The target is a bacterial ArsC family reductase: MAITLYGIKNCDTIKKARKWLDEAGIDYRFHDHRADGLNPDDLDSWLAKLGWEALLNSRGTTFRALPDEAKQGLDTAKARALLLENPAMIKRPLLDRDGELTLGFKADHYQSLFSR

The starting nanobody, numbered sequentially along its chain: QVQLVETGGGLVQPGGSLRLSCTASGFTIFFSDLNWVRQAPGKGLEWLSGIEDGSDTTYYADSVKGRFTISRDNAKNTLYLQMNSLQPDDTAVYFCAKDAGPFEYTTSGIGFDIWGQGTQVTVSS

All structures and outcomes here are a model's predictions, plausible but unverified by experiment.

## Mutant 1: D33L

Introducing D33L into the binder's CDR1 decreases its predicted affinity for the target. The swap replaces a carboxylate with a hydrophobic side chain, but neither design is placed reliably on the target, so contacts cannot explain the loss. The starting design remains the baseline.

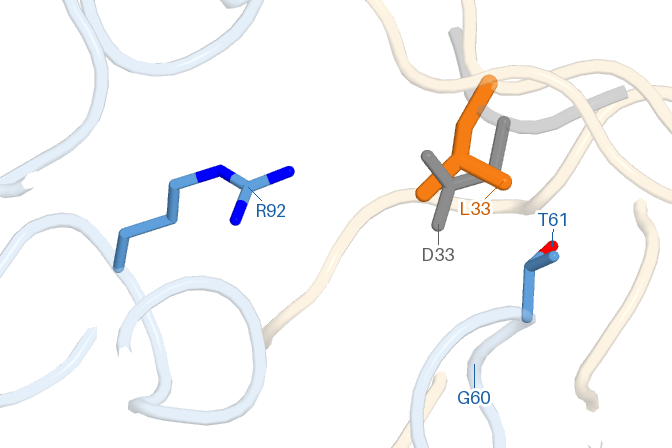
D33L near target G60, T61 and R92, with the old side chain gray, the new one orange and target residues blue. Throughout, dashed lines are the polar contacts of just the one model drawn; only those that persist from model to model count as bonds in the text.

## Mutant 2: P102Y

Relative to the baseline, P102Y in CDR3 makes the modelled interaction weaker. Tyrosine adds bulk and removes proline's backbone constraint, but the binding geometry is again too uncertain to show a cause. P102 stays.

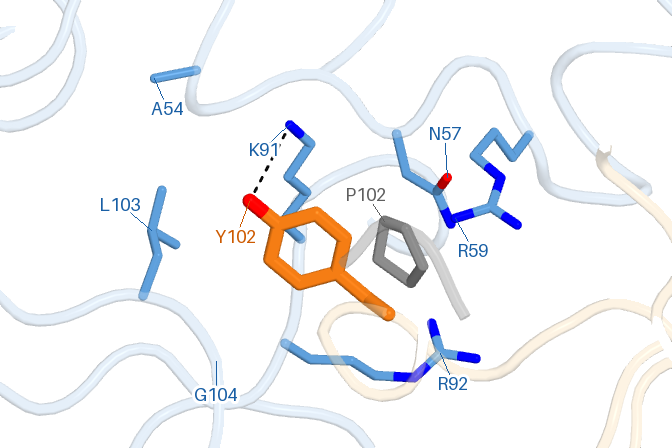
P102Y with target residues including N57, R59, K91 and R92.

## Mutant 3: F31D and L34M

By the model's reckoning, the F31D/L34M mutant is a far stronger binder than the baseline, and it settles into a defined position on the target. In CDR1, D31 lies against the helix carrying target D12 and K15, with a backbone-to-backbone hydrogen bond to D12 and a salt bridge to K15. A small polar residue plausibly suits this charged patch better than phenylalanine.

Binder M34 makes no consistent contact, though it may support the loop from within. The effects of the swaps cannot be separated, and both enter the baseline.

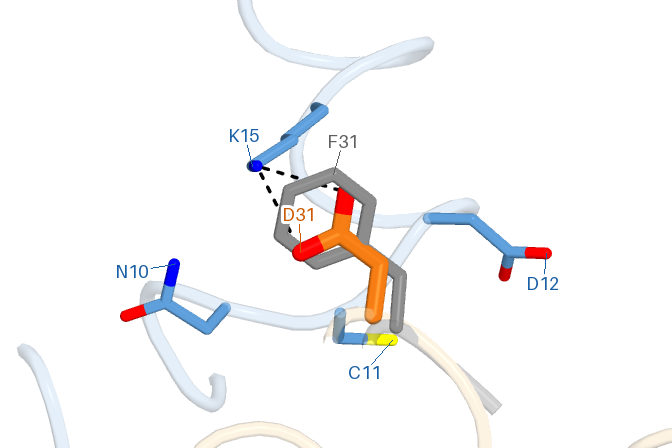
F31D with target N10, C11, D12 and K15.

## Mutant 4: P102Y and E104Y

The P102Y/E104Y mutant is predicted to engage the target far less strongly than the baseline does. In the baseline's CDR3, P102 rests on target N57 and K91, and both P102 and E104 hydrogen-bond through their backbones to target R59. With the tyrosines, the binder has no reliable placement, perhaps because the large rings disturb the loop's shape. Neither swap is kept.

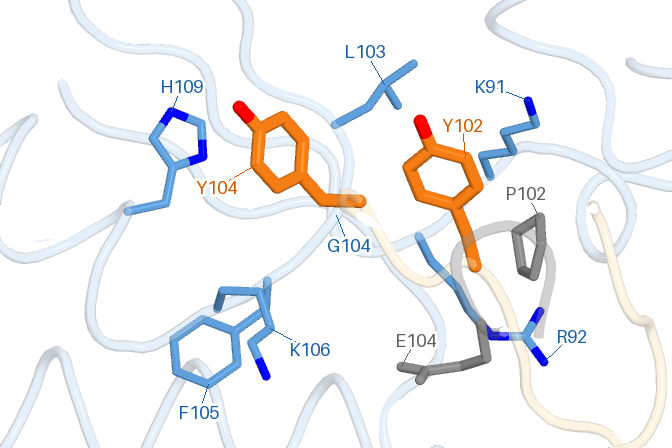
P102Y and E104Y with target residues including K91, R92, F105 and K106.

## Mutant 5: F30R and E52D

Introducing F30R and E52D sharply decreases computed affinity. In the baseline, F30 in CDR1 touches target N10, while E52 in CDR2 forms a salt bridge with target R34 and a hydrogen bond with target T62. The mutant no longer docks convincingly. Aspartate may be too short, or the added arginine unwelcome on an arginine-rich surface. Both swaps are dropped.

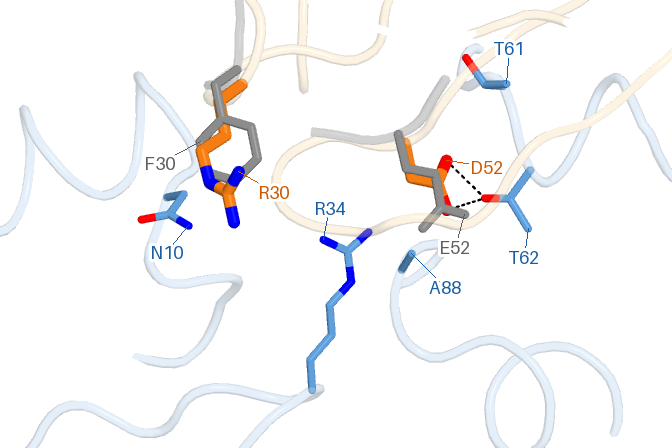
F30R and E52D with target N10, R34, T61, T62 and A88.

## Mutant 6: D33Q and G50H

Relative to the baseline, D33Q with G50H weakens the predicted interaction. Binder D33 sits against target T61, whereas Q33 only grazes target T62, A88 and R92. In CDR2, H50 turns glycine's marginal contact with target T61 into close packing and hydrogen-bonds to target T62.

Binder D31 gains contacts, but binder N35 and W47 lose theirs with target R64, so filling this space may cost more nearby than it returns. The baseline stands.

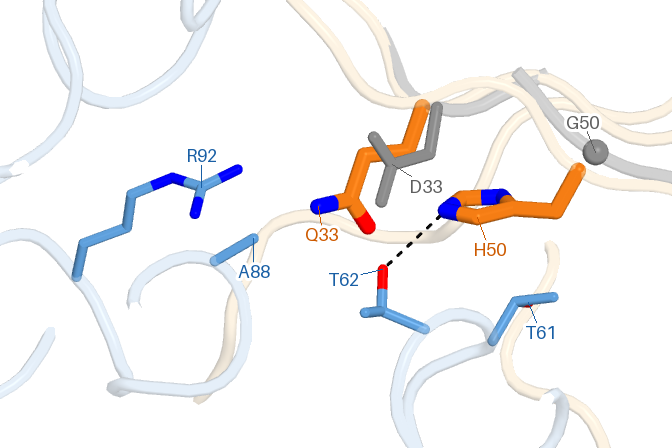
D33Q and G50H with target T61, T62, A88 and R92.

## Mutant 7: D53P

By the model's reckoning, the D53P mutant is a stronger binder than the baseline. In CDR2, D53 touches target C11 and forms salt bridges with target R34 and R92. Proline gives these up and keeps only the backbone hydrogen bond to R34.

CDR1 takes over the vacated partners: D31 now meets target C11, and D33 trades its packing on target T61 for a salt bridge with target R92. This rearrangement, perhaps with a stiffer CDR2, may account for the gain. D53P is carried forward.

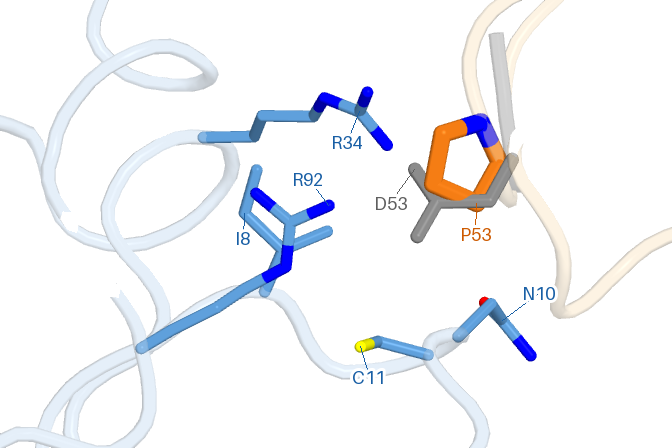
D53P with target I8, N10, C11, R34 and R92.

## Mutant 8: I110H and F112Y

The I110H/F112Y mutant is expected to engage the target more strongly than the baseline does. Both CDR3 positions face target R64. I110 only brushes it, whereas H110 makes a backbone hydrogen bond to it. Y112 keeps phenylalanine's packing and adds a hydrogen bond, presumably through its hydroxyl.

Binder D33 and D99 also close onto target G60, and D33 bonds to the backbone of target T61. These gains appear to outweigh the lost links from binder N35 to target R64 and from binder K98 to target D12. Both swaps join the baseline.

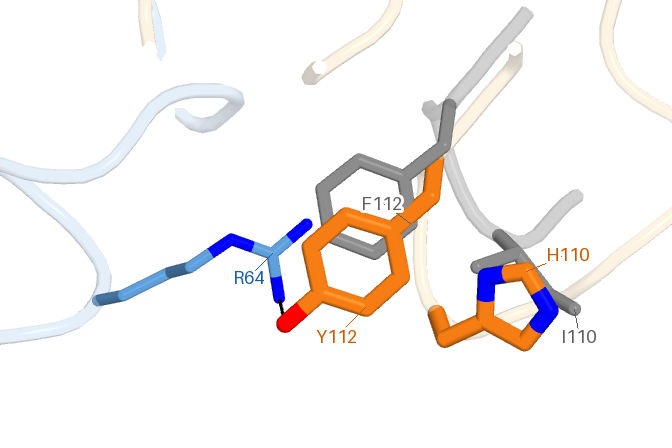
I110H and F112Y with target R64.

## Mutant 9: D31S and P53Q

Introducing D31S and P53Q greatly decreases predicted affinity. Binder D31 spans target N10, C11, D12 and K15, but S31 retains only packing against D12. Binder Q53 keeps the backbone bond to target R34 and reaches target C11, while binder D33 loses target G60 and R92. Removing the proline may unsettle neighbouring CDR1, although this pair does not isolate the cause. Neither swap is kept.

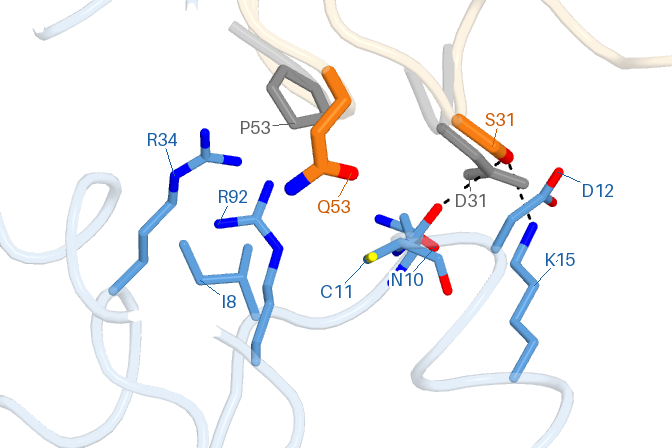
D31S and P53Q with target residues including C11, D12, R34 and R92.

## Mutant 10: D33Y and A100E

Relative to the baseline, D33Y with A100E makes the computed interaction weaker. In CDR3, E100 forms a salt bridge with target R59, which alanine scarcely reaches. Binder Y33, however, merely leans on target T61 and R92, without aspartate's hydrogen bond and salt bridge, and binder F30 and D31 lose contact with target N10. The new charge pair seems not to repay the losses in CDR1, and the baseline is unchanged.

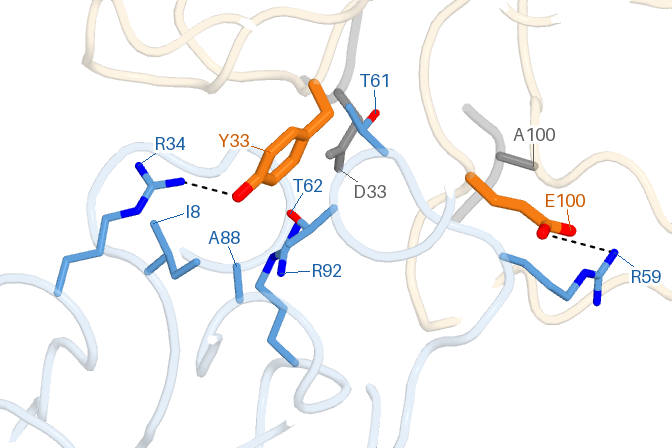
D33Y and A100E with target residues including R59, T61 and R92.

## Mutant 11: P102V and Y112F

The model rates the P102V/Y112F mutant a much weaker binder than the baseline. Binder V102 holds target K91 but loses target N57, and binder F112 lies against target R64 without a hydrogen bond. Despite some new contacts elsewhere, the salt bridges from binder D33 to target R92 and from binder D99 to target R64 disappear, suggesting a shift that spreads beyond the swapped residues. P102 and Y112 stay.

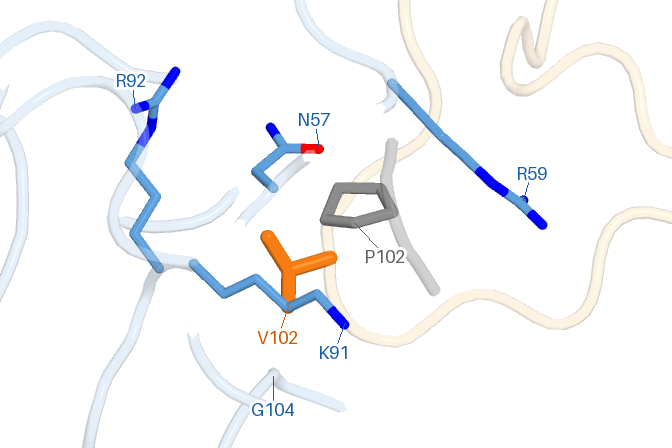
P102V with target N57, R59, K91, R92 and G104.

## Mutant 12: D31S and E52Q

The D31S/E52Q mutant is predicted to engage the target about as strongly as the baseline does. Here binder S31 preserves the backbone bond with target D12 and hydrogen-bonds to target K15 and the N10 backbone. Binder Q52 loses the salt bridge with target R34 but still bonds to target T62.

Neutral hydrogen bonds apparently can replace these charges. The tolerance of serine here also points toward P53Q, alone or in combination, as the trouble in mutant 9. The baseline is retained.

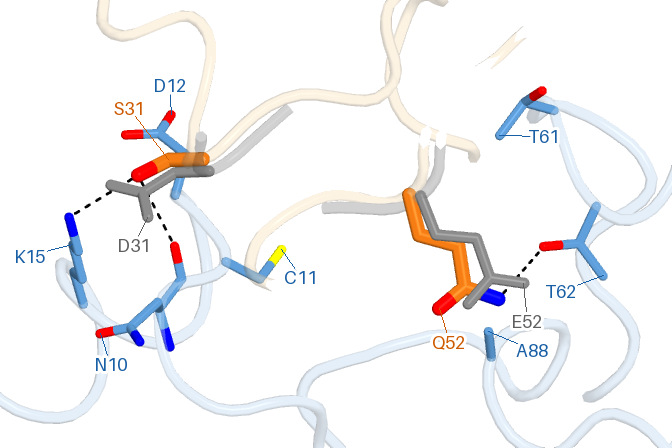
D31S and E52Q with target residues including N10, D12, K15 and T62.

## Mutant 13: D31N

Introducing D31N leaves modelled affinity essentially unchanged. Asparagine covers the same target residues and keeps the backbone bond with target D12, exchanging the salt bridge to target K15 for a further hydrogen bond to D12. Fit and polarity seem to matter more than charge at this position. The baseline keeps D31.

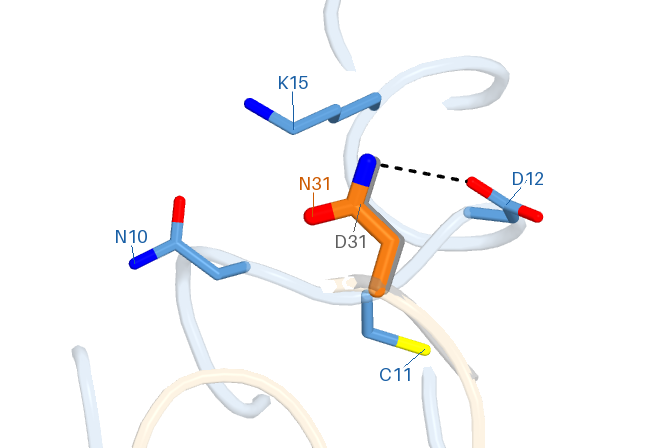
D31N with target N10, C11, D12 and K15.

## Mutant 14: Y59T and E104K

Relative to the baseline, Y59T with E104K weakens the expected interaction. In CDR2, Y59 lies across target T61, T62 and A65, of which the smaller threonine reaches only A65. Binder K104 loses the backbone bond to target R59, possibly through charge repulsion. Binder D33 also lets go of target G60, T61 and R92. Either swap could be responsible, and neither is kept.

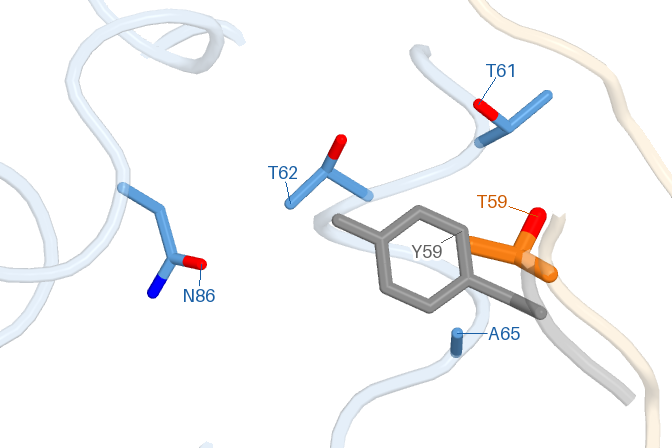
Y59T with target T61, T62, A65 and N86.

## Mutant 15: D31T and G101E

By the model's reckoning, the D31T/G101E mutant is a weaker binder than the baseline. Binder T31 keeps aspartate's packing and backbone bond, though not its salt bridge. In CDR3, E101 loses glycine's backbone bond to target R59 and touches target T13 instead, while binder D33 and D99 leave target G60. Since position 31 tolerates other neutral residues, losing the flexible glycine is the likelier cause. Both swaps are set aside.

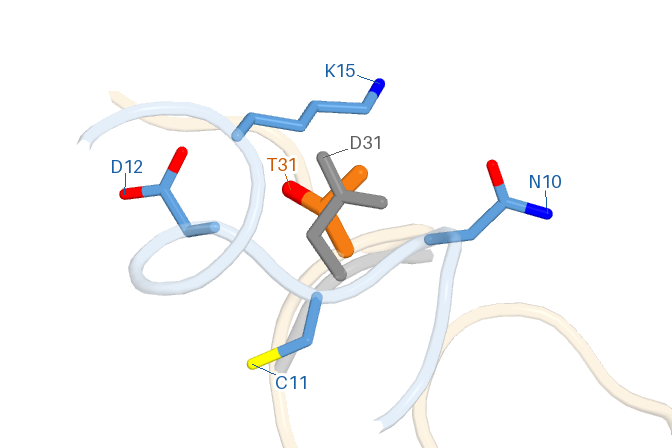
D31T with target N10, C11, D12 and K15.

## Mutant 16: M34S

The M34S mutant is computed to engage the target far less strongly than the baseline does. Both residues only skim target T61, so direct contacts do not explain the drop. This position usually points into the nanobody core, where serine could leave CDR1 poorly supported. That would fit binder D33 and D99 losing their contact with target G60. M34 stays.

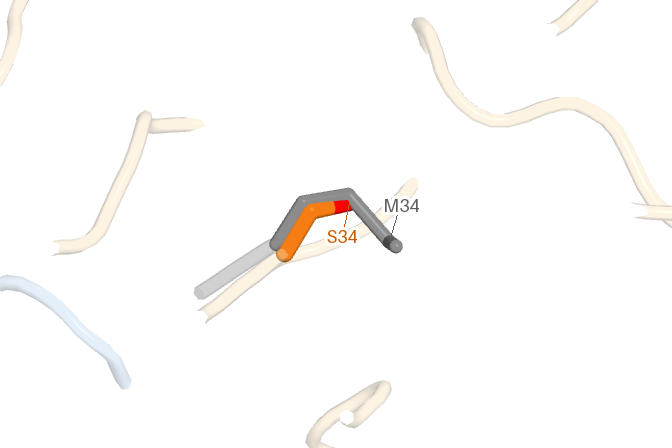
M34S, with no target residue close enough to be drawn.

## What the target wants

The best design is mutant 8, which carries F31D, L34M, D53P, I110H and F112Y. It has a confidently modelled interface and is predicted to bind far better than the start.

Its sequence: QVQLVETGGGLVQPGGSLRLSCTASGFTIFDSDMNWVRQAPGKGLEWLSGIEPGSDTTYYADSVKGRFTISRDNAKNTLYLQMNSLQPDDTAVYFCAKDAGPFEYTTSGHGYDIWGQGTQVTVSS

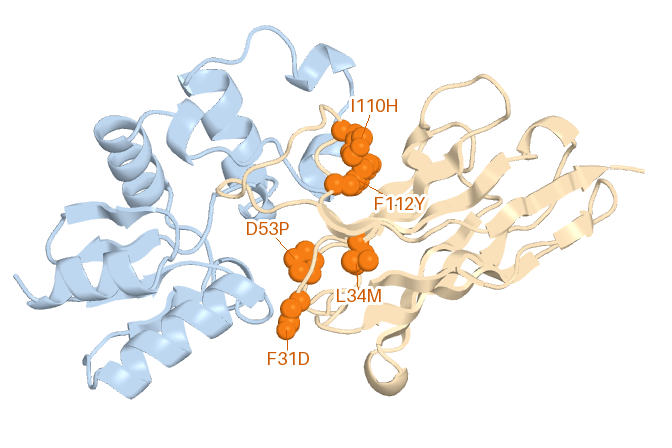
The final complex, with the target pale blue, the binder pale orange and side chains that differ from the start as orange spheres.

The predictions favor a binder that meets the target's arginines with carboxylates and hydrogen bonds. Binder D33 pairs with target R92 and binder D99 with target R64, and both hold the target's G60–T61 segment. Many poorer mutants loosen this network, though D99 itself is never varied. Binder position 31 suits a small polar residue against target N10, C11, D12 and K15, with asparagine serving as well as aspartate. At binder position 52, glutamate bonds to target T62, and glutamine is tolerated alongside D31S.

Aromatic side chains surround this polar centre. The model favors binder H110 and Y112 together at target R64, and binder Y59 across the helix at target T61, T62 and A65. Binder W47 against target R64 and A65, and binder F103 against target K91, L103 and G104, add packing whose importance is untested.

Loop support appears to matter too. The predictions favor keeping binder M34 and P53, along with G101, P102 and E104, which lay CDR3 against target N57, R59 and K91. They argue against shrinking position 34 or replacing D33 and, mostly on the evidence of paired swaps, against adding bulk at binder positions 50, 101 and 102 or positive charge at 30 and 104. A new salt bridge is expected to help only if the surrounding contacts survive it.